# Minibinder mutations at the strand and helix surface of a SUI1 homolog

The site on protein translation factor SUI1 homolog, from Saliceae, posed a problem of mixed chemistry. Its strands offered backbone hydrogen-bonding groups and a patchwork of polar and nonpolar side chains, bordered by an acidic loop on one side and a lysine-bearing helix on the other. A 74-residue minibinder had to cover this surface while satisfying the polar groups it buried. All structures and binding effects described here were computed, and none has been checked by experiment.

Target sequence: MSEFDNAIPTAFDPFAEANAEDSGAGTKDYVHVRVQQRNGRKSLTTVQGLKKDYSYNKILKDLKKEFCCNGTVVQDPELGQVIQLQGDQRKNVSSFLVQAGIVKKENIKIHGF

Starting binder sequence: SKEEIKETVRRELGALLYLVIARKDKEALELAEMLKNNYYIIQKEYIYDDEMDEFLWDAIVYAQGLIDYVEDLQ

In silico complex, binder last:
């Protein structure tokens, strides 16, 4: 209801600041890193949600070189651009993206645990 | 049919390789991007067919490899 929505304009103060950021962990702009088991010998890591300003092909090339794996960037009709890497590269990709400053650690979600 | 799709993919990747060898770089990059995305869409239609899924993944990787090769020459 309006119980707390209308109070927010006056609460640049500690009331809205702290709680809004904790609740605002759902800013909903997470980068999602998933693994999908294909056949019995192969898995596929996908990266979804990177900012459109980044060159996905450049990131892909760096990832492939760094981790010696096959990969591609595809256009998903629903998800937009998706980086696909062969194998379970969840930890490798997450570390790379954070260290390169492409994604903050708090904005990356690793699925499959 | 699955065999018709496989035959078409093989022919298209052959045409792509020809453009790469001929150094028609812009045409090769445009075709490769189109093909890998088309194969991705087809792959989603065959998600429960492991043979087709693997075949289309290999085709996508092949096209991406040619993109990488052409871009490295520039």
């Amino acid at each position: 209801m309006s119980e707390f929505d209308n109070a927010i304009p006056t609460a640049f103060d500690p009331f809205a600041e702290a709680n809004a950021e904790d609740s605002g962990a759902g800013t909903k702009d997470y980068v999602h890193v998933r693994v999908q088991q294909r056949n019995g010998r192969k898995s596929l890591t996908t990266v979804q949600g990177l900012k459109k300003d980044y060159s996905y092909n450049k990131i892909l090339k760096d990832l492939k070189k760094e981790f010696c794996c096959n990969g591609t960037v595809v256009q998903d009709p629903e998800l937009g651009q998706v980086i696909q890497l062969q194998g379970d590269q969840r930890k490798n990709v997450s570390s790379f993206l954070v260290q390169a400053g492409i994604v903050k650690k708090e904005n990356i979600k690793i699925h499959g645990f | 049919s699955k065999e018709e799709i496989k035959e078409t993919v093989r022919r298209e990747l052959g045409a792509l390789l020809y453009l790469v060898i001929a150094r028609k770089d812009k045409e090769a990059l445009e075709l490769a991007e189109m093909l890998k995305n088309n194969y991705y869409i087809i792959q989603k239609e065959y998600i429960y067919d492991d043979e087709m899924d693997e075949f289309l993944w290999d085709a996508i990787v092949y096209a991406q490899g040619l993109i990488d090769y052409v871009e490295d020459l520039q």

In the starting design, binder helix 2 ran along target residues V73 to P77. Binder helix 3 crossed the strands around target T72 and presented acidic side chains to target K61 and K64. Each mutant carried one binder mutation and was compared with the current lead, initially the starting design.

## The strand face and helix 2

W57->I, in binder helix 3, produced a large predicted loss. The tryptophan had lain against target L44, T72, Q84 and Q86, whereas the isoleucine mutant could not be placed with confidence. Isoleucine is hydrophobic but short and branched, and probably could not span the surface covered by the flat indole ring.

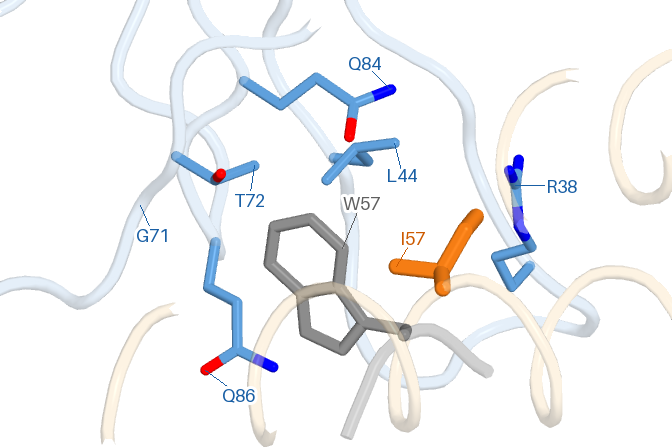
W57->I near target L44, T72, Q84 and Q86, with the old side chain gray, the new one orange and target residues blue. These views use one predicted model apiece and draw its polar contacts as dashes; the description keeps to bonds found in a majority of the models.

With K36->L, in helix 2, predicted affinity was lower. The lysine had donated a hydrogen bond to the backbone of target V73, while leucine only grazed target T72, V73 and V74. The binder shifted, bringing its Y40 against target Q84 and its E54 against target K42, but losing the packing of its Q64 on target L60 and its D68 on target K61. The new contacts apparently did not make up for those lost.

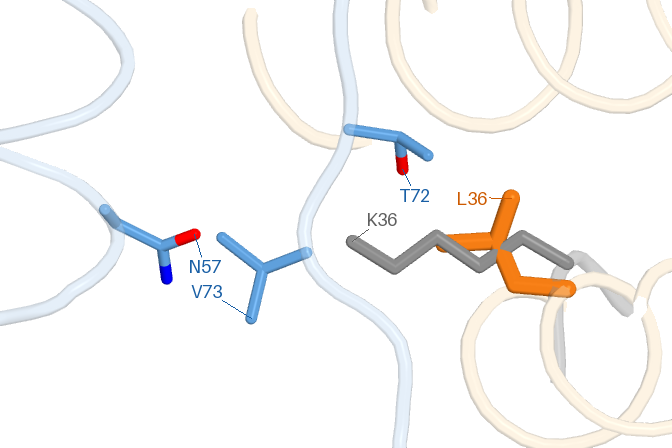
K36->L beside target N57, T72 and V73.

K36->Y was far inferior by the score. No reliable binding arrangement emerged to replace the one in which lysine bonded to the target V73 backbone. Tyrosine can donate a hydrogen bond, but from the end of a rigid, bulky ring. Together with the leucine result, this suggested a need for a slender, flexible donor.

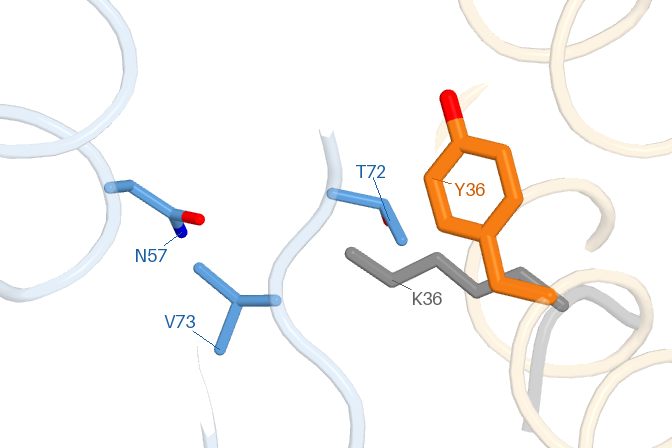
K36->Y beside target N57, T72 and V73.

Q43->Y, further along helix 2, gave a large predicted loss. The glutamine had made no consistent contact with the target, and the mutant's placement was uncertain, so the contacts did not explain the result.

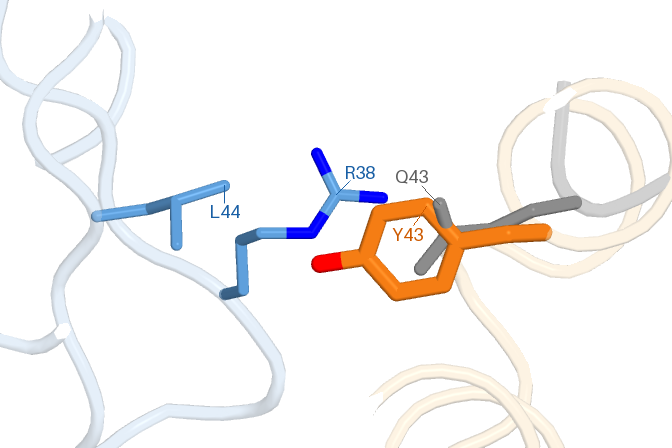
Q43->Y with target R38 and L44.

## The middle of helix 3

D58->R lowered predicted affinity. The aspartate had no persistent target partner, and the arginine mutant gave no dependable model of the complex. Reversing the charge may have been unfavorable near basic target residues such as K42, although no contact established this.

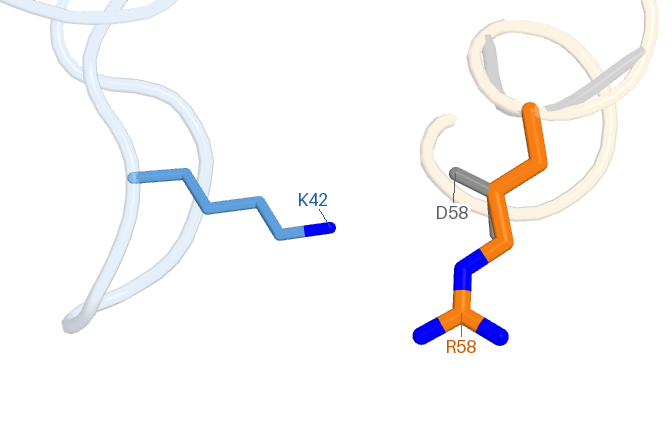
D58->R near target K42, with the mutant overlaid on the earlier design's pose.

Q64->R also brought a predicted loss. The glutamine had packed against target L60 and T72 and hydrogen-bonded to T72, whereas the mutant's position on the target was unresolved. A compact, neutral amide plausibly suited this junction of strand and helix better than a longer cation close to the target's lysines.

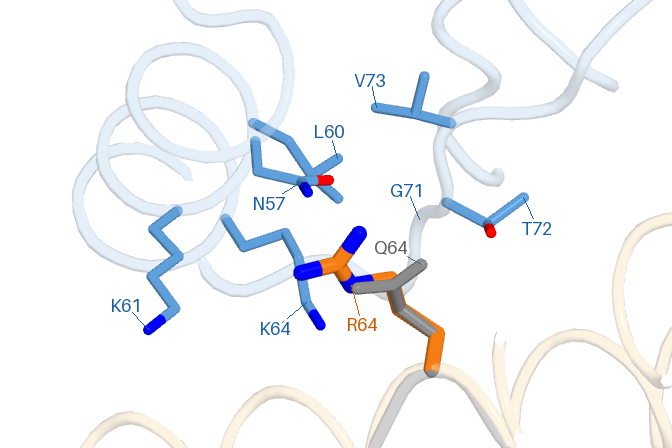
Q64->R among target N57, L60, K61, K64 and T72, with the mutant overlaid on the earlier design's pose.

## Helix 2 beside target N57

For E33->Q, predicted affinity was lower. The glutamate had only brushed target N57, and the mutant could not be reliably positioned. Because glutamine keeps nearly the same shape, the missing negative charge was a possible cause.

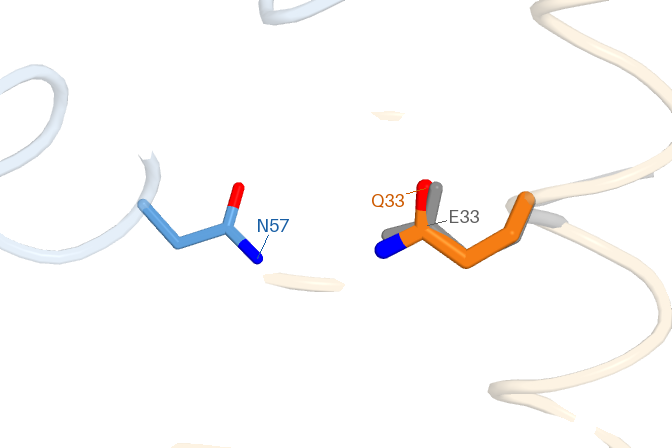
E33->Q beside target N57.

E33->R caused a large predicted loss and likewise left the binding arrangement uncertain. The order of glutamate, glutamine and arginine was consistent with a preference for negative charge near the target's basic helix. The faint original contact with target N57 could not account for it alone.

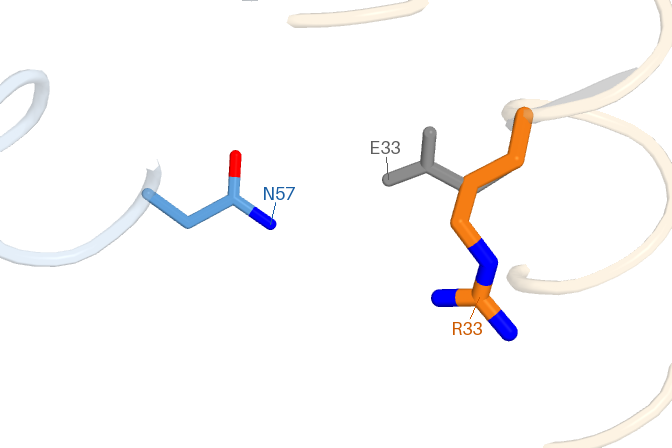
E33->R beside target N57, with the mutant overlaid on the earlier design's pose.

## The patch around target L44 and T72

W57->F was inferior to the current lead by the score. The tryptophan's packing on target L44, T72, Q84 and Q86 gave way to an uncertain placement. The penalty was smaller than with isoleucine, suggesting that a flat, nonpolar ring supplied part of what the larger indole provided.

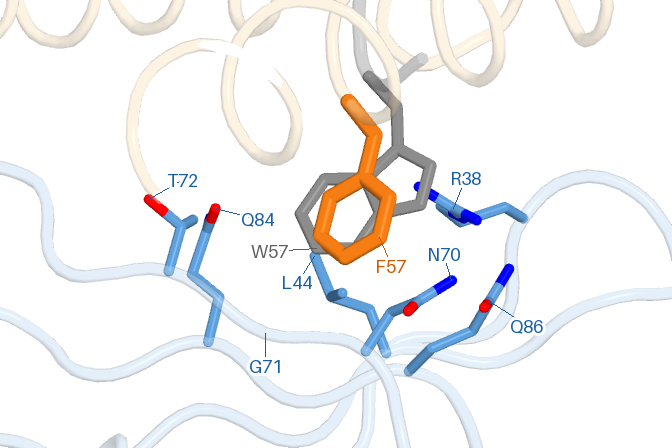
W57->F over target L44, T72, Q84 and Q86.

With W57->L, predicted affinity was much lower, and no trustworthy arrangement replaced the tryptophan's contacts. Leucine branches further from the backbone than isoleucine yet fared similarly, so hydrophobicity alone seemed insufficient on this patch. The starting design remained the current lead.

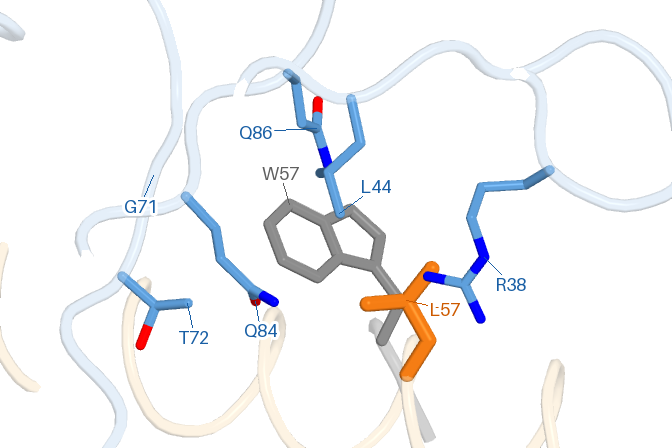
W57->L over target L44, T72, Q84 and Q86.

## Helix 3 along the target helix and adjoining strand

I67->T produced a large predicted gain. The isoleucine had made no stable target contact, and the threonine only just reached target N57. The binder shifted, however, so that its Q64 and E71 both hydrogen-bonded to target N57, while E71 gave up its salt bridge to target K61. The smaller, more polar side chain may have let helix 3 settle against the asparagine, with the benefit coming through its neighbors. This mutant became the current lead, and T67 was carried forward.

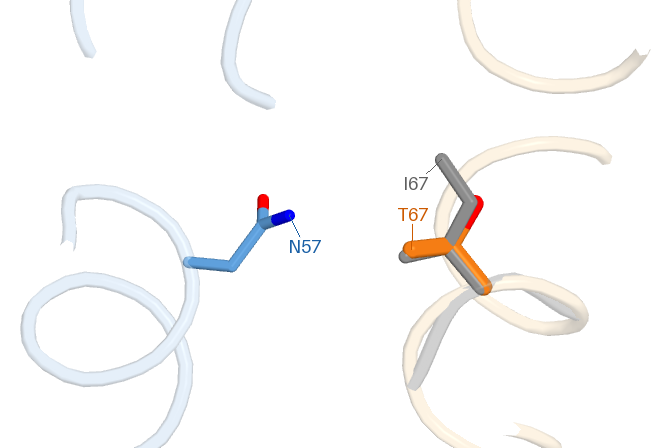
I67->T beside target N57, with the old binder overlaid on the new pose.

D68->Y gave a predicted loss against this new lead. The aspartate had packed on target K61 and formed a salt bridge with target K64. Tyrosine packed against target N57, L60, K61 and K64 and hydrogen-bonded to the backbone of N57 and K61, while binder W57 gained contact with target G71. The salt bridge disappeared, as did the hydrogen bond from binder E71 to target N57. Those polar interactions appeared to be worth more than the broader contact.

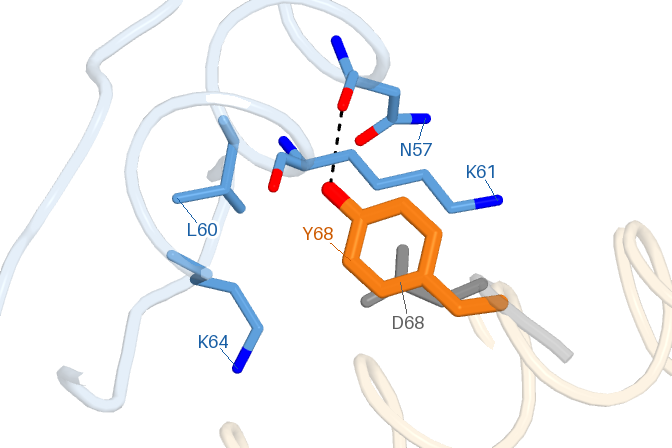
D68->Y against target N57, L60, K61 and K64.

With I60->M, predicted affinity was higher. Both side chains packed on target T72, but in the mutant, binder Y40 also reached target Q84 and binder W57 reached target G71. The unbranched, flexible methionine probably allowed these aromatic neighbors to sit closer to the strands. M60 was retained alongside T67 in the current lead.

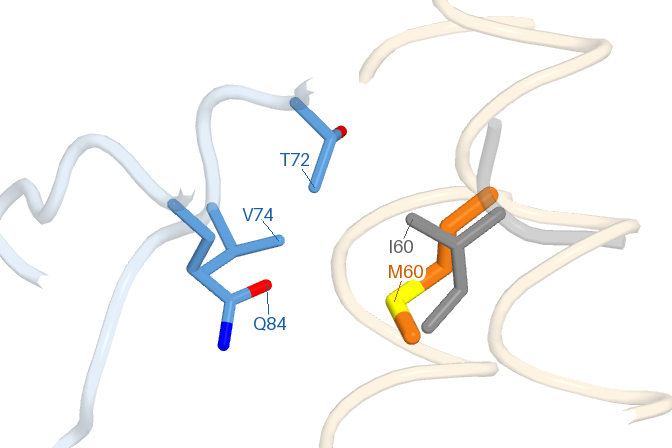
I60->M near target T72, V74 and Q84.

## The binder loop, flanking salt bridges and strand face

Y48->F, in the loop between binder helices 2 and 3, left predicted affinity essentially unchanged and was not adopted. Tyrosine had rested on target F12, whereas phenylalanine made no lasting contact. This peripheral packing apparently contributed little.

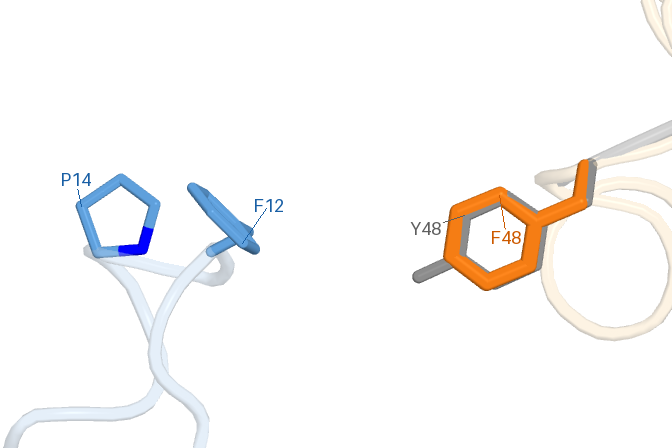
Y48->F near target F12 and P14.

D72->E, in helix 3, was comparable by the score. Both acids formed a salt bridge with target K61, whose flexible side chain could presumably accommodate the extra methylene group. The current lead kept D72.

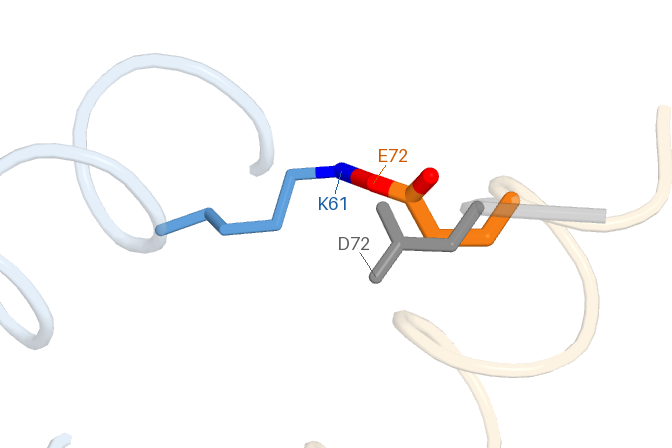
D72->E facing target K61.

W57->H resulted in a large predicted loss. In the current lead, tryptophan covered target L44, G71, T72, Q84 and Q86, but the histidine mutant had no well-defined placement. Histidine is aromatic, yet smaller and more polar, which supported the inference that this position needed a broad, largely nonpolar ring.

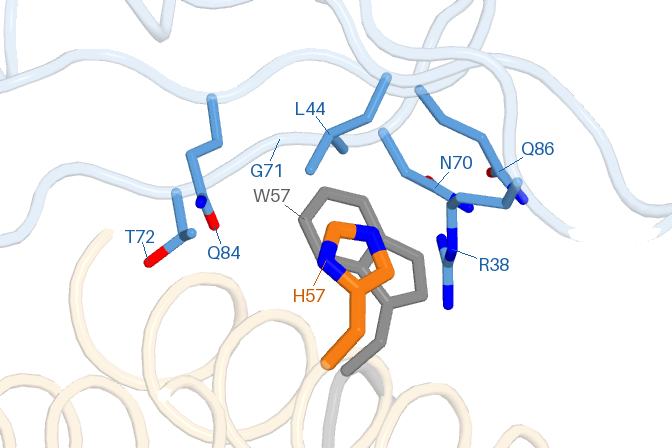
W57->H over target L44, G71, T72, Q84 and Q86.

I47->S, in the binder loop, made no appreciable difference to predicted affinity and was not carried forward. Isoleucine had lightly touched target F12, P14 and N39, and serine had no regular partner. Those glancing contacts seemed dispensable.

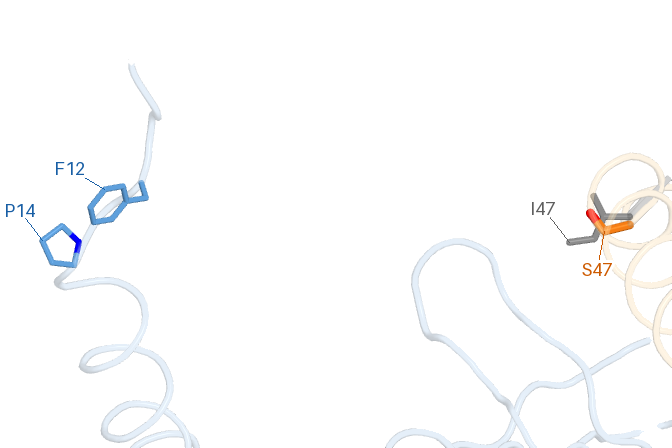
I47->S near target F12 and P14.

For I47->R, predicted affinity was much lower. Arginine also lacked a consistent target contact, although binder W57 gained packing on target R38. Since serine had shed the same isoleucine contacts without penalty, arginine's bulk or positive charge was the likelier cause, but the contacts did not settle this.

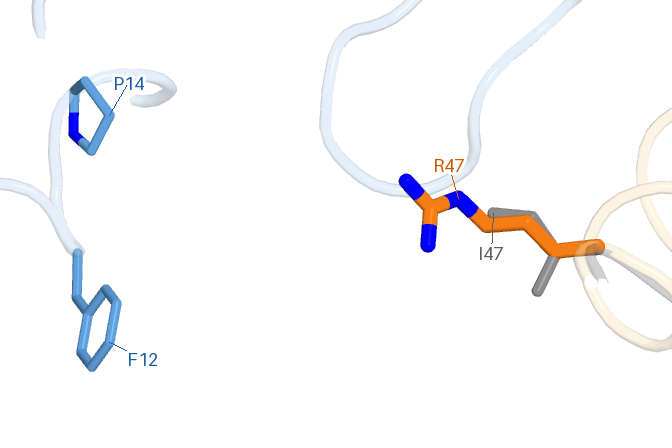
I47->R near target F12 and P14.

K44->R, in helix 2, yielded neither a clear predicted gain nor a loss. Arginine preserved the lysine's salt bridge with target D76, suggesting that the charge mattered more than the shape of the group carrying it. The current lead kept K44.

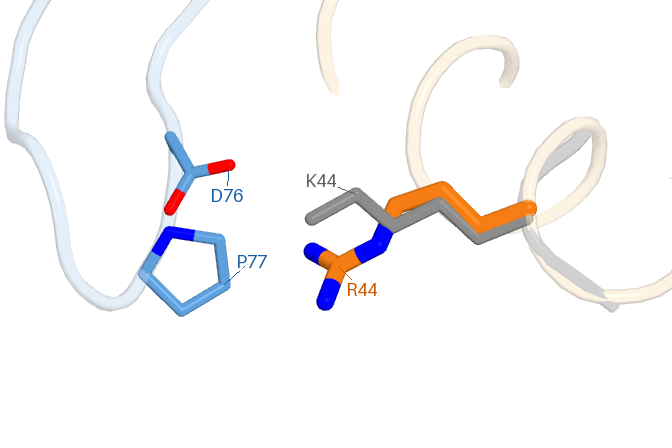
K44->R beside target D76 and P77.

## The resulting complex

The best design combined I67->T and I60->M. It was far superior to the starting design by the score, and its interface was modeled with confidence.

Final binder sequence: SKEEIKETVRRELGALLYLVIARKDKEALELAEMLKNNYYIIQKEYIYDDEMDEFLWDAMVYAQGLTDYVEDLQ

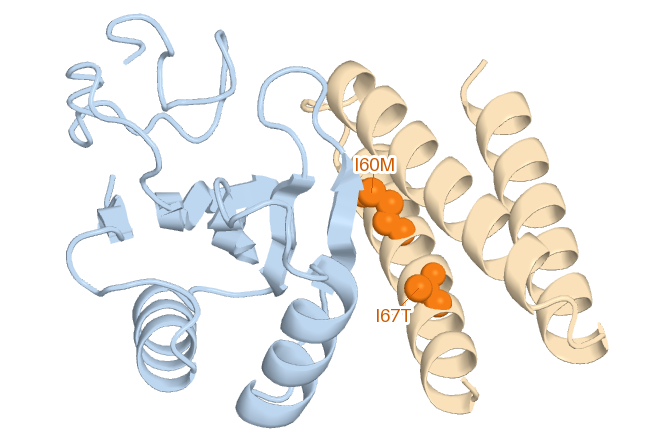
The final complex, with the target pale blue, the binder pale orange and the side chains that differ from the start shown as orange spheres.

## What this target wants from a binder

On the strand face, the predictions favored tryptophan at binder position 57, spread over target L44, G71, T72, Q84 and Q86. Aliphatic replacements and histidine carried large predicted losses, and phenylalanine a smaller one. Beside it, methionine was preferred to isoleucine at binder position 60, against target T72.

Along the strand leading into the acidic loop, the models favored lysine at binder position 36 for its bond to the target V73 backbone, and accepted either lysine or arginine at position 44 opposite target D76. Binder N37, Y40 and I41 also contacted the stretch from target V74 to P77, but were not varied.

At the target helix, the predictions favored neutral polar and acidic side chains. Binder Q64 bonded to target N57, T72 and the V73 backbone, and the small T67 appeared to let both Q64 and E71 reach N57. Aspartate at binder position 68 paired with target K64, and either acid at position 72 paired with target K61. Binder D53 and E54, also not varied, formed salt bridges with target R38 and K42.

The predictions disfavored arginine at binder positions 33, 47, 58 and 64, removal of the charge at 33, leucine at 36, and tyrosine at 36, 43 and 68. Light loop contacts with target F12 appeared expendable, and wider packing was not expected to improve binding when it displaced a salt bridge and a hydrogen bond at the target helix.